# Editing a nanobody against a bacterial LUD domain-containing protein

Target, a LUD domain-containing protein from bacteria: MEDKYKKIIKNFEKKEYEVSFFETIENAVDYLEQSIVGKNIGFGDSLTLDYINLKEKLSLKNNVIDPGVCKNTEEFIETARKCLTTNIFITSVNAATESGELINIDDTGNRIAGSLFGHDKVYFIIGLNKLTLNLDDAINRARNLAAPLNARRLKLKTPCAISEIKCYDCSSKSRICNGMMIYYKKMNNIKMEIILINENLGY

Starting binder, a 116-residue nanobody (VHH): QVQLVESGGGLVQPRGSLRLSCAASGFTAFIPLMSWYRQAPGKEREMVSTIHARDGETNYSDSVKGRFTISRDNAKNTVYLHMNSLKPEDTAVYYCNAVTPYGSPWGQGTQVTVSS

Co-folded model of the target and the binder:
Amino acid sequence: MEDKYKKIIKNFEKKEYEVSFFETIENAVDYLEQSIVGKNIGFGDSLTLDYINLKEKLSLKNNVIDPGVCKNTEEFIETARKCLTTNIFITSVNAATESGELINIDDTGNRIAGSLFGHDKVYFIIGLNKLTLNLDDAINRARNLAAPLNARRLKLKTPCAISEIKCYDCSSKSRICNGMMIYYKKMNNIKMEIILINENLGY
Amino acid sequence: QVQLVESGGGLVQPRGSLRLSCAASGFTAFIPLMSWYRQAPGKEREMVSTIHARDGETNYSDSVKGRFTISRDNAKNTVYLHMNSLKPEDTAVYYCNAVTPYGSPWGQGTQVTVSS
Repeated sequence: MEDKYKKIIKNFEKKEYEVSFFETIENAVDYLEQSIVGKNIGFGDSLTLDYINLKEKLSLKNNVIDPGVCKNTEEFIETARKCLTTNIFITSVNAATESGELINIDDTGNRIAGSLFGHDKVYFIIGLNKLTLNLDDAINRARNLAAPLNARRLKLKTPCAISEIKCYDCSSKSRICNGMMIYYKKMNNIKMEIILINENLGY
Repeated sequence: QVQLVESGGGLVQPRGSLRLSCAASGFTAFIPLMSWYRQAPGKEREMVSTIHARDGETNYSDSVKGRFTISRDNAKNTVYLHMNSLKPEDTAVYYCNAVTPYGSPWGQGTQVTVSS
């Protein structure tokens, strides 16, 4: 493990996060499968979580509540509300800084809300492609890379999806970057663990 | 290359007790999670208990809750499984697992047989 990753891990630990580092997705999933047993688990909808097939594996020993499998908006909202009171909440981030900040941009707000309150423990699954030098770079990544790529993936007609990948700060009815949260430190009275994986995951 | 060595298995009468040990060697870094699994003949390997190194948080399968206790000696990188009130259905090969940043090795297993 490179010395800079050791420093990044220490910086997050100083901010009271628990940090676990894994070389591969398989190692991280094995850790989570063994760590989380007999729990109600809510998910923030995320491309990262879809790629690692974590939800199916956890459902063998847990009650998984997943808004991502819902067929319509009404089901999604009802399911996302249930995720806010589960024992465990699992999500990803749009960016993380080497100094220990996390950044999330959200469309519906359920991913941010669930990551802040209501659970015994929150897990943040983070590929190394999400690391940035500082907060300005993290905000820039979230707004000018992650959000536009998601808008394109969802086939939206926002300027960031149909033109150059960057934020145009649009007023489109299809805008999905509706709120941003900056996490300066672990929230009090809740456990938060960062699962850092030495692979590229999501946008 | 972490190596795990289980010991303490054997033949025991019902309601008896055993203490299993699993020593980890060849790894000098922190091992965040260690676990006991078991596999009875003709059955799939199943989780018995887990223990986290950082906070000592433990998990148990429903079938062993109240009868088995997992503990850990971080100085020796050793995990223990204290098995009390043993039943014939506890008969199995017991395996140790350690989750590391670089892989999740298994031990060779130790046989526990509870006479019927």

The site on the target includes helical residues N27, D30, Y31, Q34, S35 and K61, strand residues E18 to F22, K191 and E193, and loop residues M1, E23, I36 and V37. Numbering runs sequentially along each chain, without an antibody numbering scheme. Every structure and binding effect described here is computed, and none is measured.

Each round edits the working design, meaning the best binder so far, and is judged against it. Target residues are always identified as such, and all others belong to the binder.

## Round 1: R54Q+S104I

What follows from R54Q+S104I, in CDR2 and CDR3?

The predicted effect is negative, and the starting binder remains the working design. R54 lies against target E18 and hydrogen-bonds to target S20 and the backbone of target V19, while S104 hydrogen-bonds to target D30. The variant cannot be placed reliably. Glutamine's shorter reach and isoleucine's lack of a hydroxyl are both plausible costs.

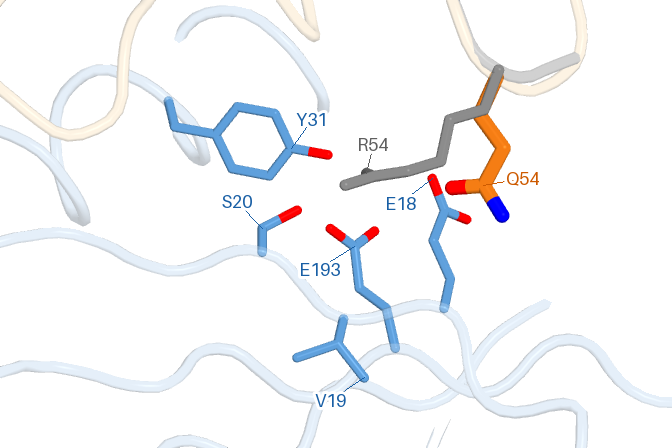
R54Q, overlaid on the earlier design's pose near target E18, V19, S20, Y31 and E193, with the old side chain gray, the new one orange and target residues blue. The close-ups each come from a single predicted structure, whose polar contacts are dashed; the text follows the consensus of the predictions, so the two can differ.

## Round 2: A29S+A53S

How does the binder respond to A29S+A53S, in CDR1 and CDR2?

The predicted effect is neutral, and the edits are not kept. Neither position makes lasting contact with the target as alanine or serine, so the added hydroxyls apparently find no partner there.

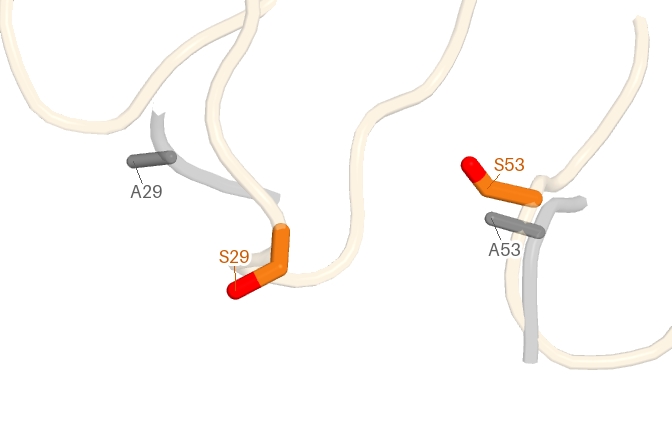
A29S+A53S, with no target residue near enough to draw.

## Round 3: Y102W

What does Y102W do in CDR3?

It has a negative predicted effect and is dropped. Y102 rests against target E23, whereas the tryptophan variant has no dependable binding geometry. The larger ring may be awkward in this version of the binder, but the contacts do not establish a cause.

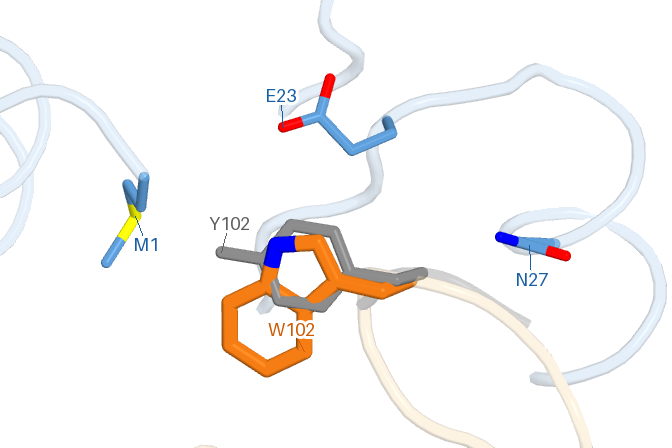
Y102W beside target M1, E23 and N27.

## Round 4: V99W+Y102R

How does CDR3 take V99W+Y102R?

The prediction is negative, so the working design stands. V99 touches target Y31 and Y102 touches target E23, but the variant's placement is uncertain. Arginine could in principle pair with that glutamate, while tryptophan may crowd the space valine fills. Their separate effects are unknown.

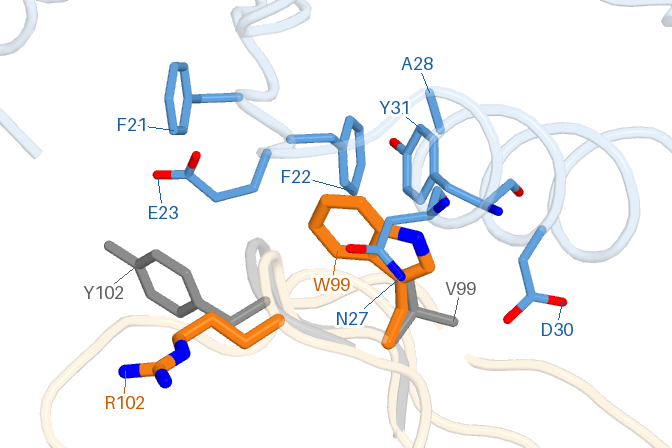
V99W+Y102R, overlaid on the earlier design's pose near target F21, F22, E23, N27, D30 and Y31.

## Round 5: Y102W+G103P

What happens with the adjacent CDR3 edits Y102W+G103P?

Their predicted effect is negative, and both are discarded. Before editing, Y102 meets target E23 and G103 only grazes target N27. Afterward, no trustworthy complex emerges. Proline restricts a backbone that glycine leaves flexible, but Y102W alone already sets this design back, so proline's share is unclear.

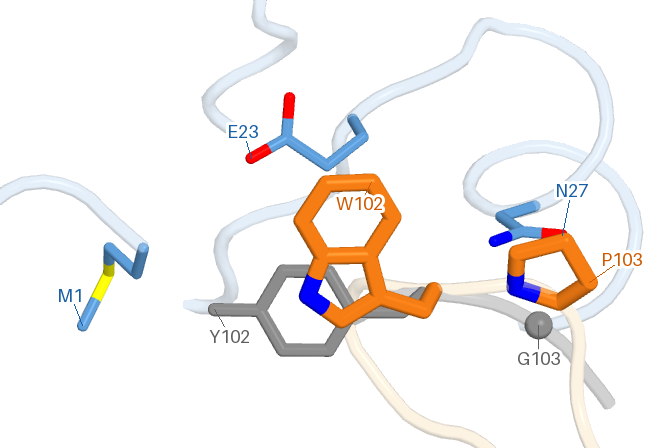
Y102W+G103P near target M1, E23 and N27.

## Round 6: D55E

What comes of lengthening an acidic CDR2 side chain with D55E?

The predicted effect is positive, and D55E enters the working design. D55 forms a salt bridge with target K191 but sits near the like charge of target E18. In this model E55 holds neither contact. Meanwhile, T50 gains a hydrogen bond to the backbone of target Q34, and R54 gains one to target Y31. The benefit may come from eased repulsion or a small resettling of CDR2.

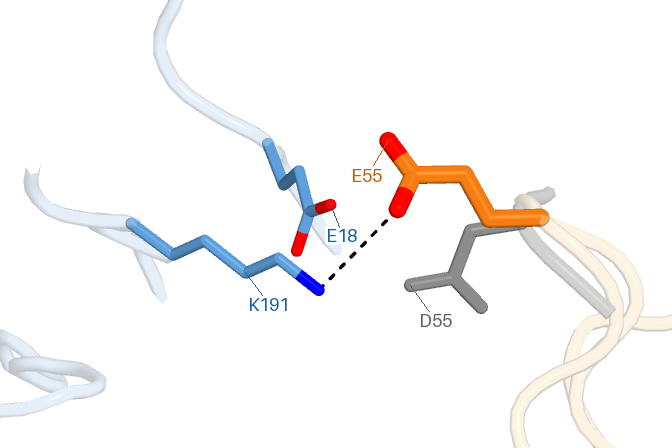
D55E near target E18 and K191.

## Round 7: P101F

How does P101F fare in CDR3?

A strongly negative effect is predicted, and proline stays. P101 sits against target F21 and shares a backbone-to-backbone hydrogen bond with target E23. With phenylalanine, the binder cannot be positioned with confidence. Proline probably shapes the loop for that pairing, a job a bulky aromatic side chain cannot take over.

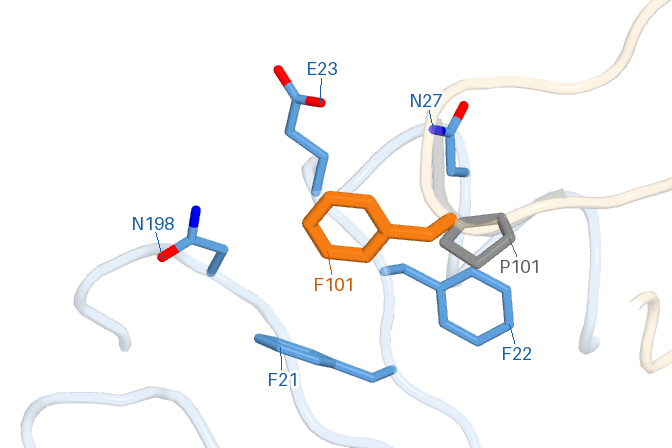
P101F among target F21, F22, E23, N27 and N198.

## Round 8: L33V+S35D

What is the result of L33V+S35D in CDR1?

The predicted effect is strongly negative, and neither edit survives. L33 lies against target Y31 and Q34, and binder S35 hydrogen-bonds to target Q34. The variant has no reliable placement. Valine shortens the reach toward the helix, and aspartate puts charge where a neutral hydroxyl fits. Either could be responsible.

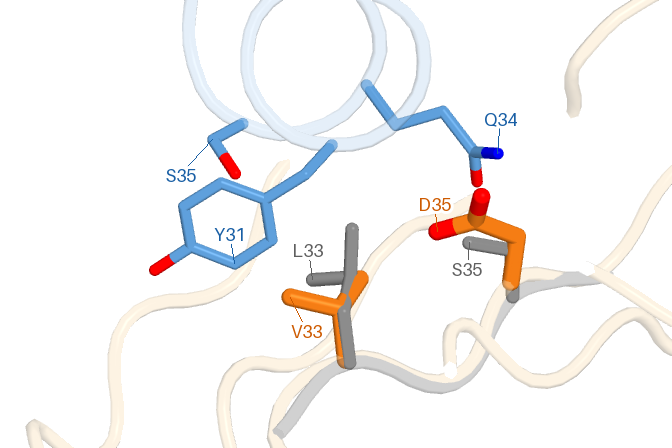
L33V+S35D, overlaid on the earlier design's pose near target Y31, Q34 and S35.

## Round 9: P32Y

What does P32Y change in CDR1?

Its predicted effect is positive, so it joins D55E in the working design. Proline contacts only target Y31. Tyrosine keeps that contact, extends across target S20 and F22, and hydrogen-bonds to the backbone of target F21. L33 also reaches target S35, although R54 loses its bond to target Y31. The gain plausibly comes from spanning helix and strand with a ring that carries a polar tip.

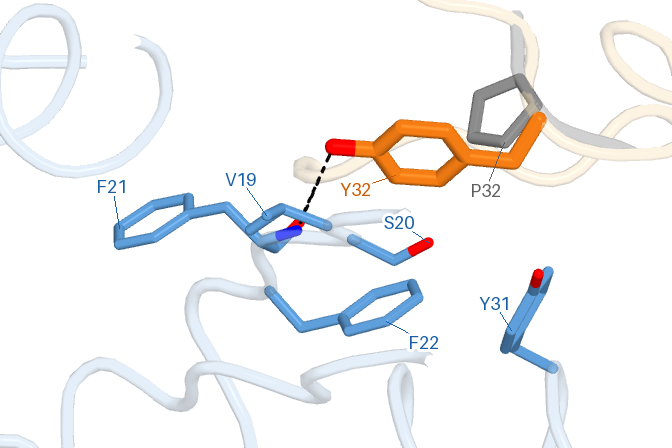
P32Y among target V19, S20, F21, F22 and Y31.

## Round 10: G103S

How does G103S affect the design through CDR3?

The effect is predicted to be negative, and glycine is retained. Both residues merely brush target N27, and the variant even adds a hydrogen bond from the P101 backbone to target N27. These contacts do not explain the decline, though the loop may prefer glycine's flexibility.

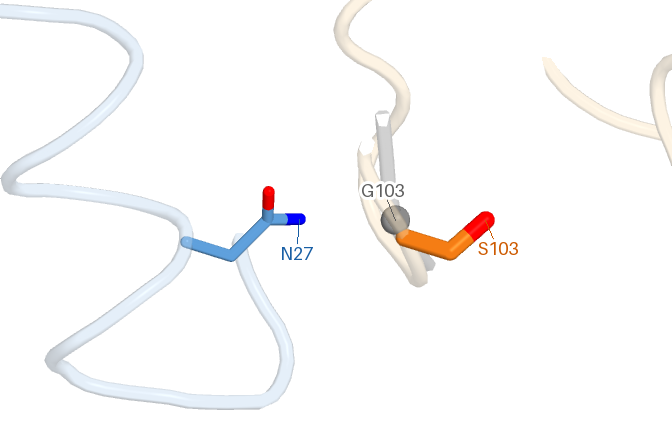
G103S beside target N27.

## Round 11: T50F+R54W

What happens when T50F+R54W puts aromatic rings into CDR2?

The pair has a negative predicted effect and is set aside. T50 touches target Q34 and hydrogen-bonds to its backbone, whereas F50 leans on target S35. R54, by now forming salt bridges with target E18 and E193, also bonds to target V19 and S20. W54 keeps only its contact with target E18.

Elsewhere, Y37 trades packing for a hydrogen bond with target Q34 and V99 reaches target F22, but N59 loses its hold on target S35 and V37. The rings seem a poor exchange for the polar contacts, though neither edit is isolated.

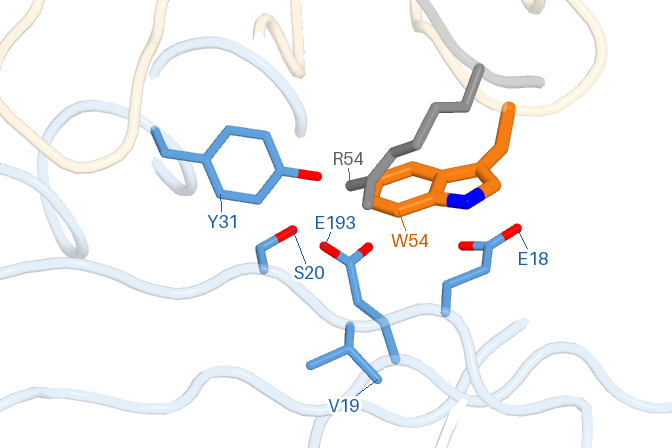
R54W near target E18, V19, S20, Y31 and E193.

## Round 12: Y102W

What does Y102W do in a design carrying P32Y+D55E?

Here the predicted effect is neutral, and tyrosine stays. Y102 now touches target M1 and E23 and hydrogen-bonds to the backbone of target M1. Tryptophan keeps only target E23, while the P101 backbone gains a bond to target N27. The contrast with round 3 suggests that tolerance for an edit depends on the rest of the interface.

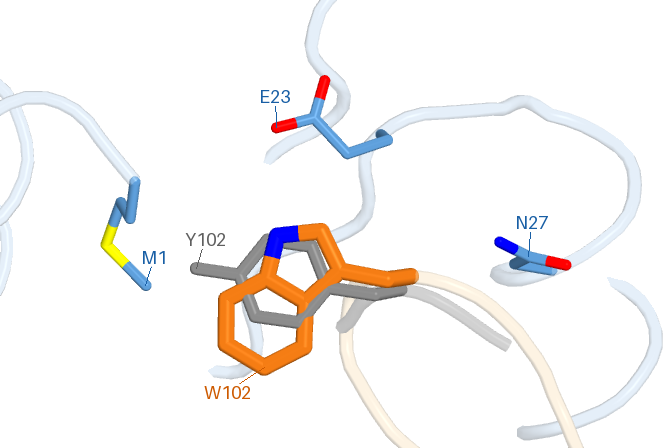
Y102W next to target M1, E23 and N27.

## Round 13: S35K

How does the binder fare with S35K in CDR1?

The prediction is strongly negative, leaving the working design unchanged. Binder S35 hydrogen-bonds to target Q34, and with lysine no convincing complex forms in the model. A long, charged side chain probably does not fit where the small hydroxyl sits.

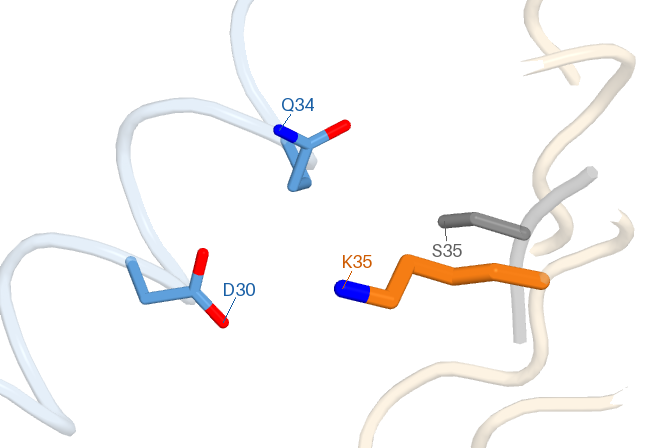
S35K near target D30 and Q34.

## Round 14: S35E+G103P

What follows from S35E+G103P, in CDR1 and CDR3?

Together they have a strongly negative predicted effect and are rejected. In place of serine's bond to target Q34 and glycine's glancing contact with target N27, there is only an uncertain model. Proline may contribute, but variants with aspartate, lysine or glutamate at binder position 35 all fall far behind, suggesting a need for something small and neutral.

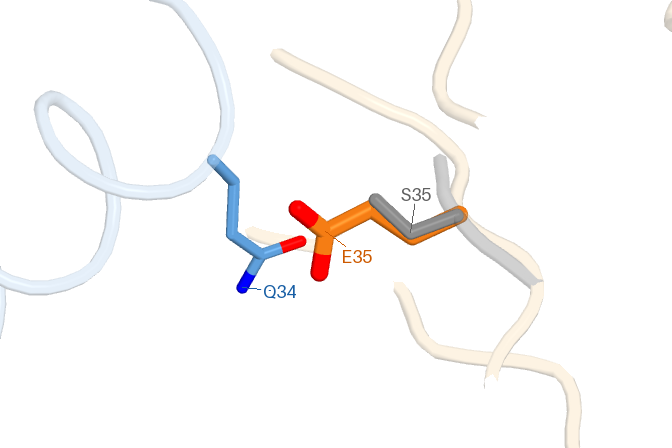
S35E, overlaid on the earlier design's pose beside target Q34.

## Round 15: F30S+E55N

What is the outcome of F30S+E55N, in CDR1 and CDR2?

The predicted effect is positive, and both edits pass into the working design. F30 only skims target M1, and S30 makes no lasting contact. In the model preceding this edit, E55 has come to bridge to target K191 while lying near the like charge of target E18. Neutral N55 just grazes target E18, E57 picks up the salt bridge with target K191, and R54 regains its bond to target Y31.

Removing repulsion while a neighbor pairs with the lysine is an appealing explanation that also fits round 6, but F30S may share the credit.

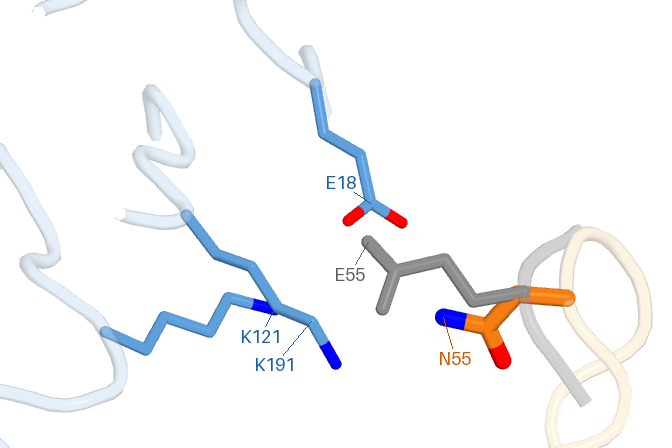
E55N near target E18, K121 and K191.

## Round 16: L33N+H52I

How does L33N+H52I, in CDR1 and CDR2, play out?

The effect is predicted to be positive, and the working design adopts both. L33 makes nonpolar contact with target Y31, Q34 and S35. N33 still rests against target Y31 and adds hydrogen bonds to its backbone and to target Q34 and S35. H52 touches target Y31 and S35, while I52 keeps only the latter.

Y37 stops packing against target Q34, and R54 loses its salt bridge with target E18. Asparagine's amide seems well matched to this polar helix face, although its contribution cannot be separated from isoleucine's.

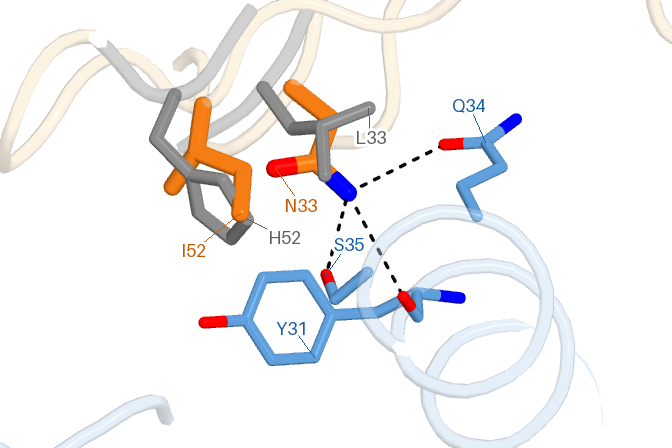
L33N+H52I against target Y31, Q34 and S35.

## Round 17: Y32V

What does Y32V do in CDR1?

Its predicted effect is strongly negative, so tyrosine remains. Valine still touches target F22 and Y31 but loses target S20 and the hydrogen bond to the backbone of target F21. Like the original proline, it appears too short to engage the strand fully.

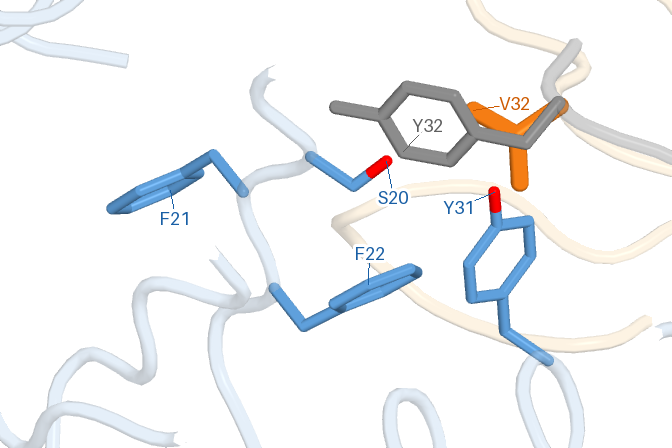
Y32V near target S20, F21, F22 and Y31.

## Round 18: Y32F

What happens with Y32F at the same position?

A strongly negative effect is predicted, and the edit is not kept. Phenylalanine retains the ring that lies against target S20, F22 and Y31, yet the variant cannot be placed reliably. Since only the hydroxyl is removed, its bond to the backbone of target F21 is probably central to tyrosine's advantage.

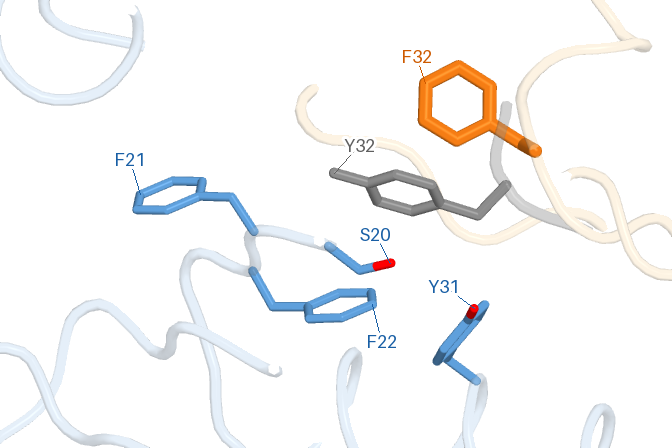
Y32F, overlaid on the earlier design's pose near target S20, F21, F22 and Y31.

## The resulting design

The best design comes from round 16 and differs from the start by F30S+P32Y+L33N+H52I+D55N. Its predicted binding is far better than the starting binder's, and its interface is modelled with confidence.

Final sequence: QVQLVESGGGLVQPRGSLRLSCAASGFTASIYNMSWYRQAPGKEREMVSTIIARNGETNYSDSVKGRFTISRDNAKNTVYLHMNSLKPEDTAVYYCNAVTPYGSPWGQGTQVTVSS

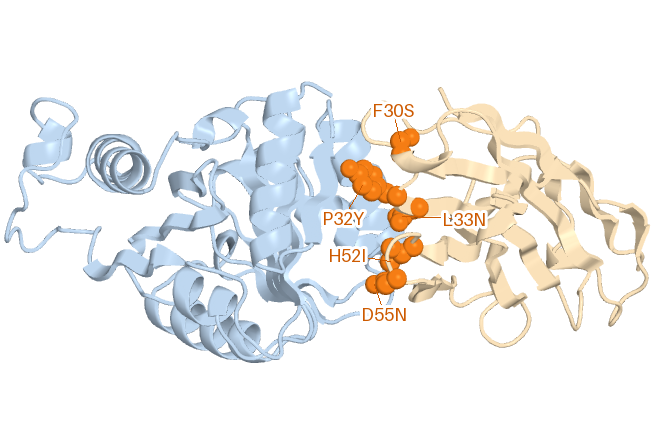
The whole final complex, with the target pale blue, the binder pale orange and side chains that differ from the start as orange spheres.

## What this target wants from a binder

The predictions most clearly favor tyrosine at binder position 32, with its ring against target S20, F22 and Y31 and its hydroxyl available to the backbone of target F21. Around target Q34 they favor neutral hydrogen-bonding groups: a small serine at binder position 35, supported by N33, Y37, N59 and N97. N33 is tested only together with I52.

At the target's charged patch, the favored arrangement has R54 reaching target V19, S20, Y31 and E193, E57 pairing with target K191, and a neutral residue at binder position 55, though the evidence comes largely from paired edits. In CDR3, the models favor P101 for backbone pairing with target E23, a flexible G103, and the existing V99, Y102 and S104.

The predictions argue against charge at binder position 35, loss of tyrosine's reach or hydroxyl at 32, phenylalanine at 101, and aromatic bulk at 50 and 54 together.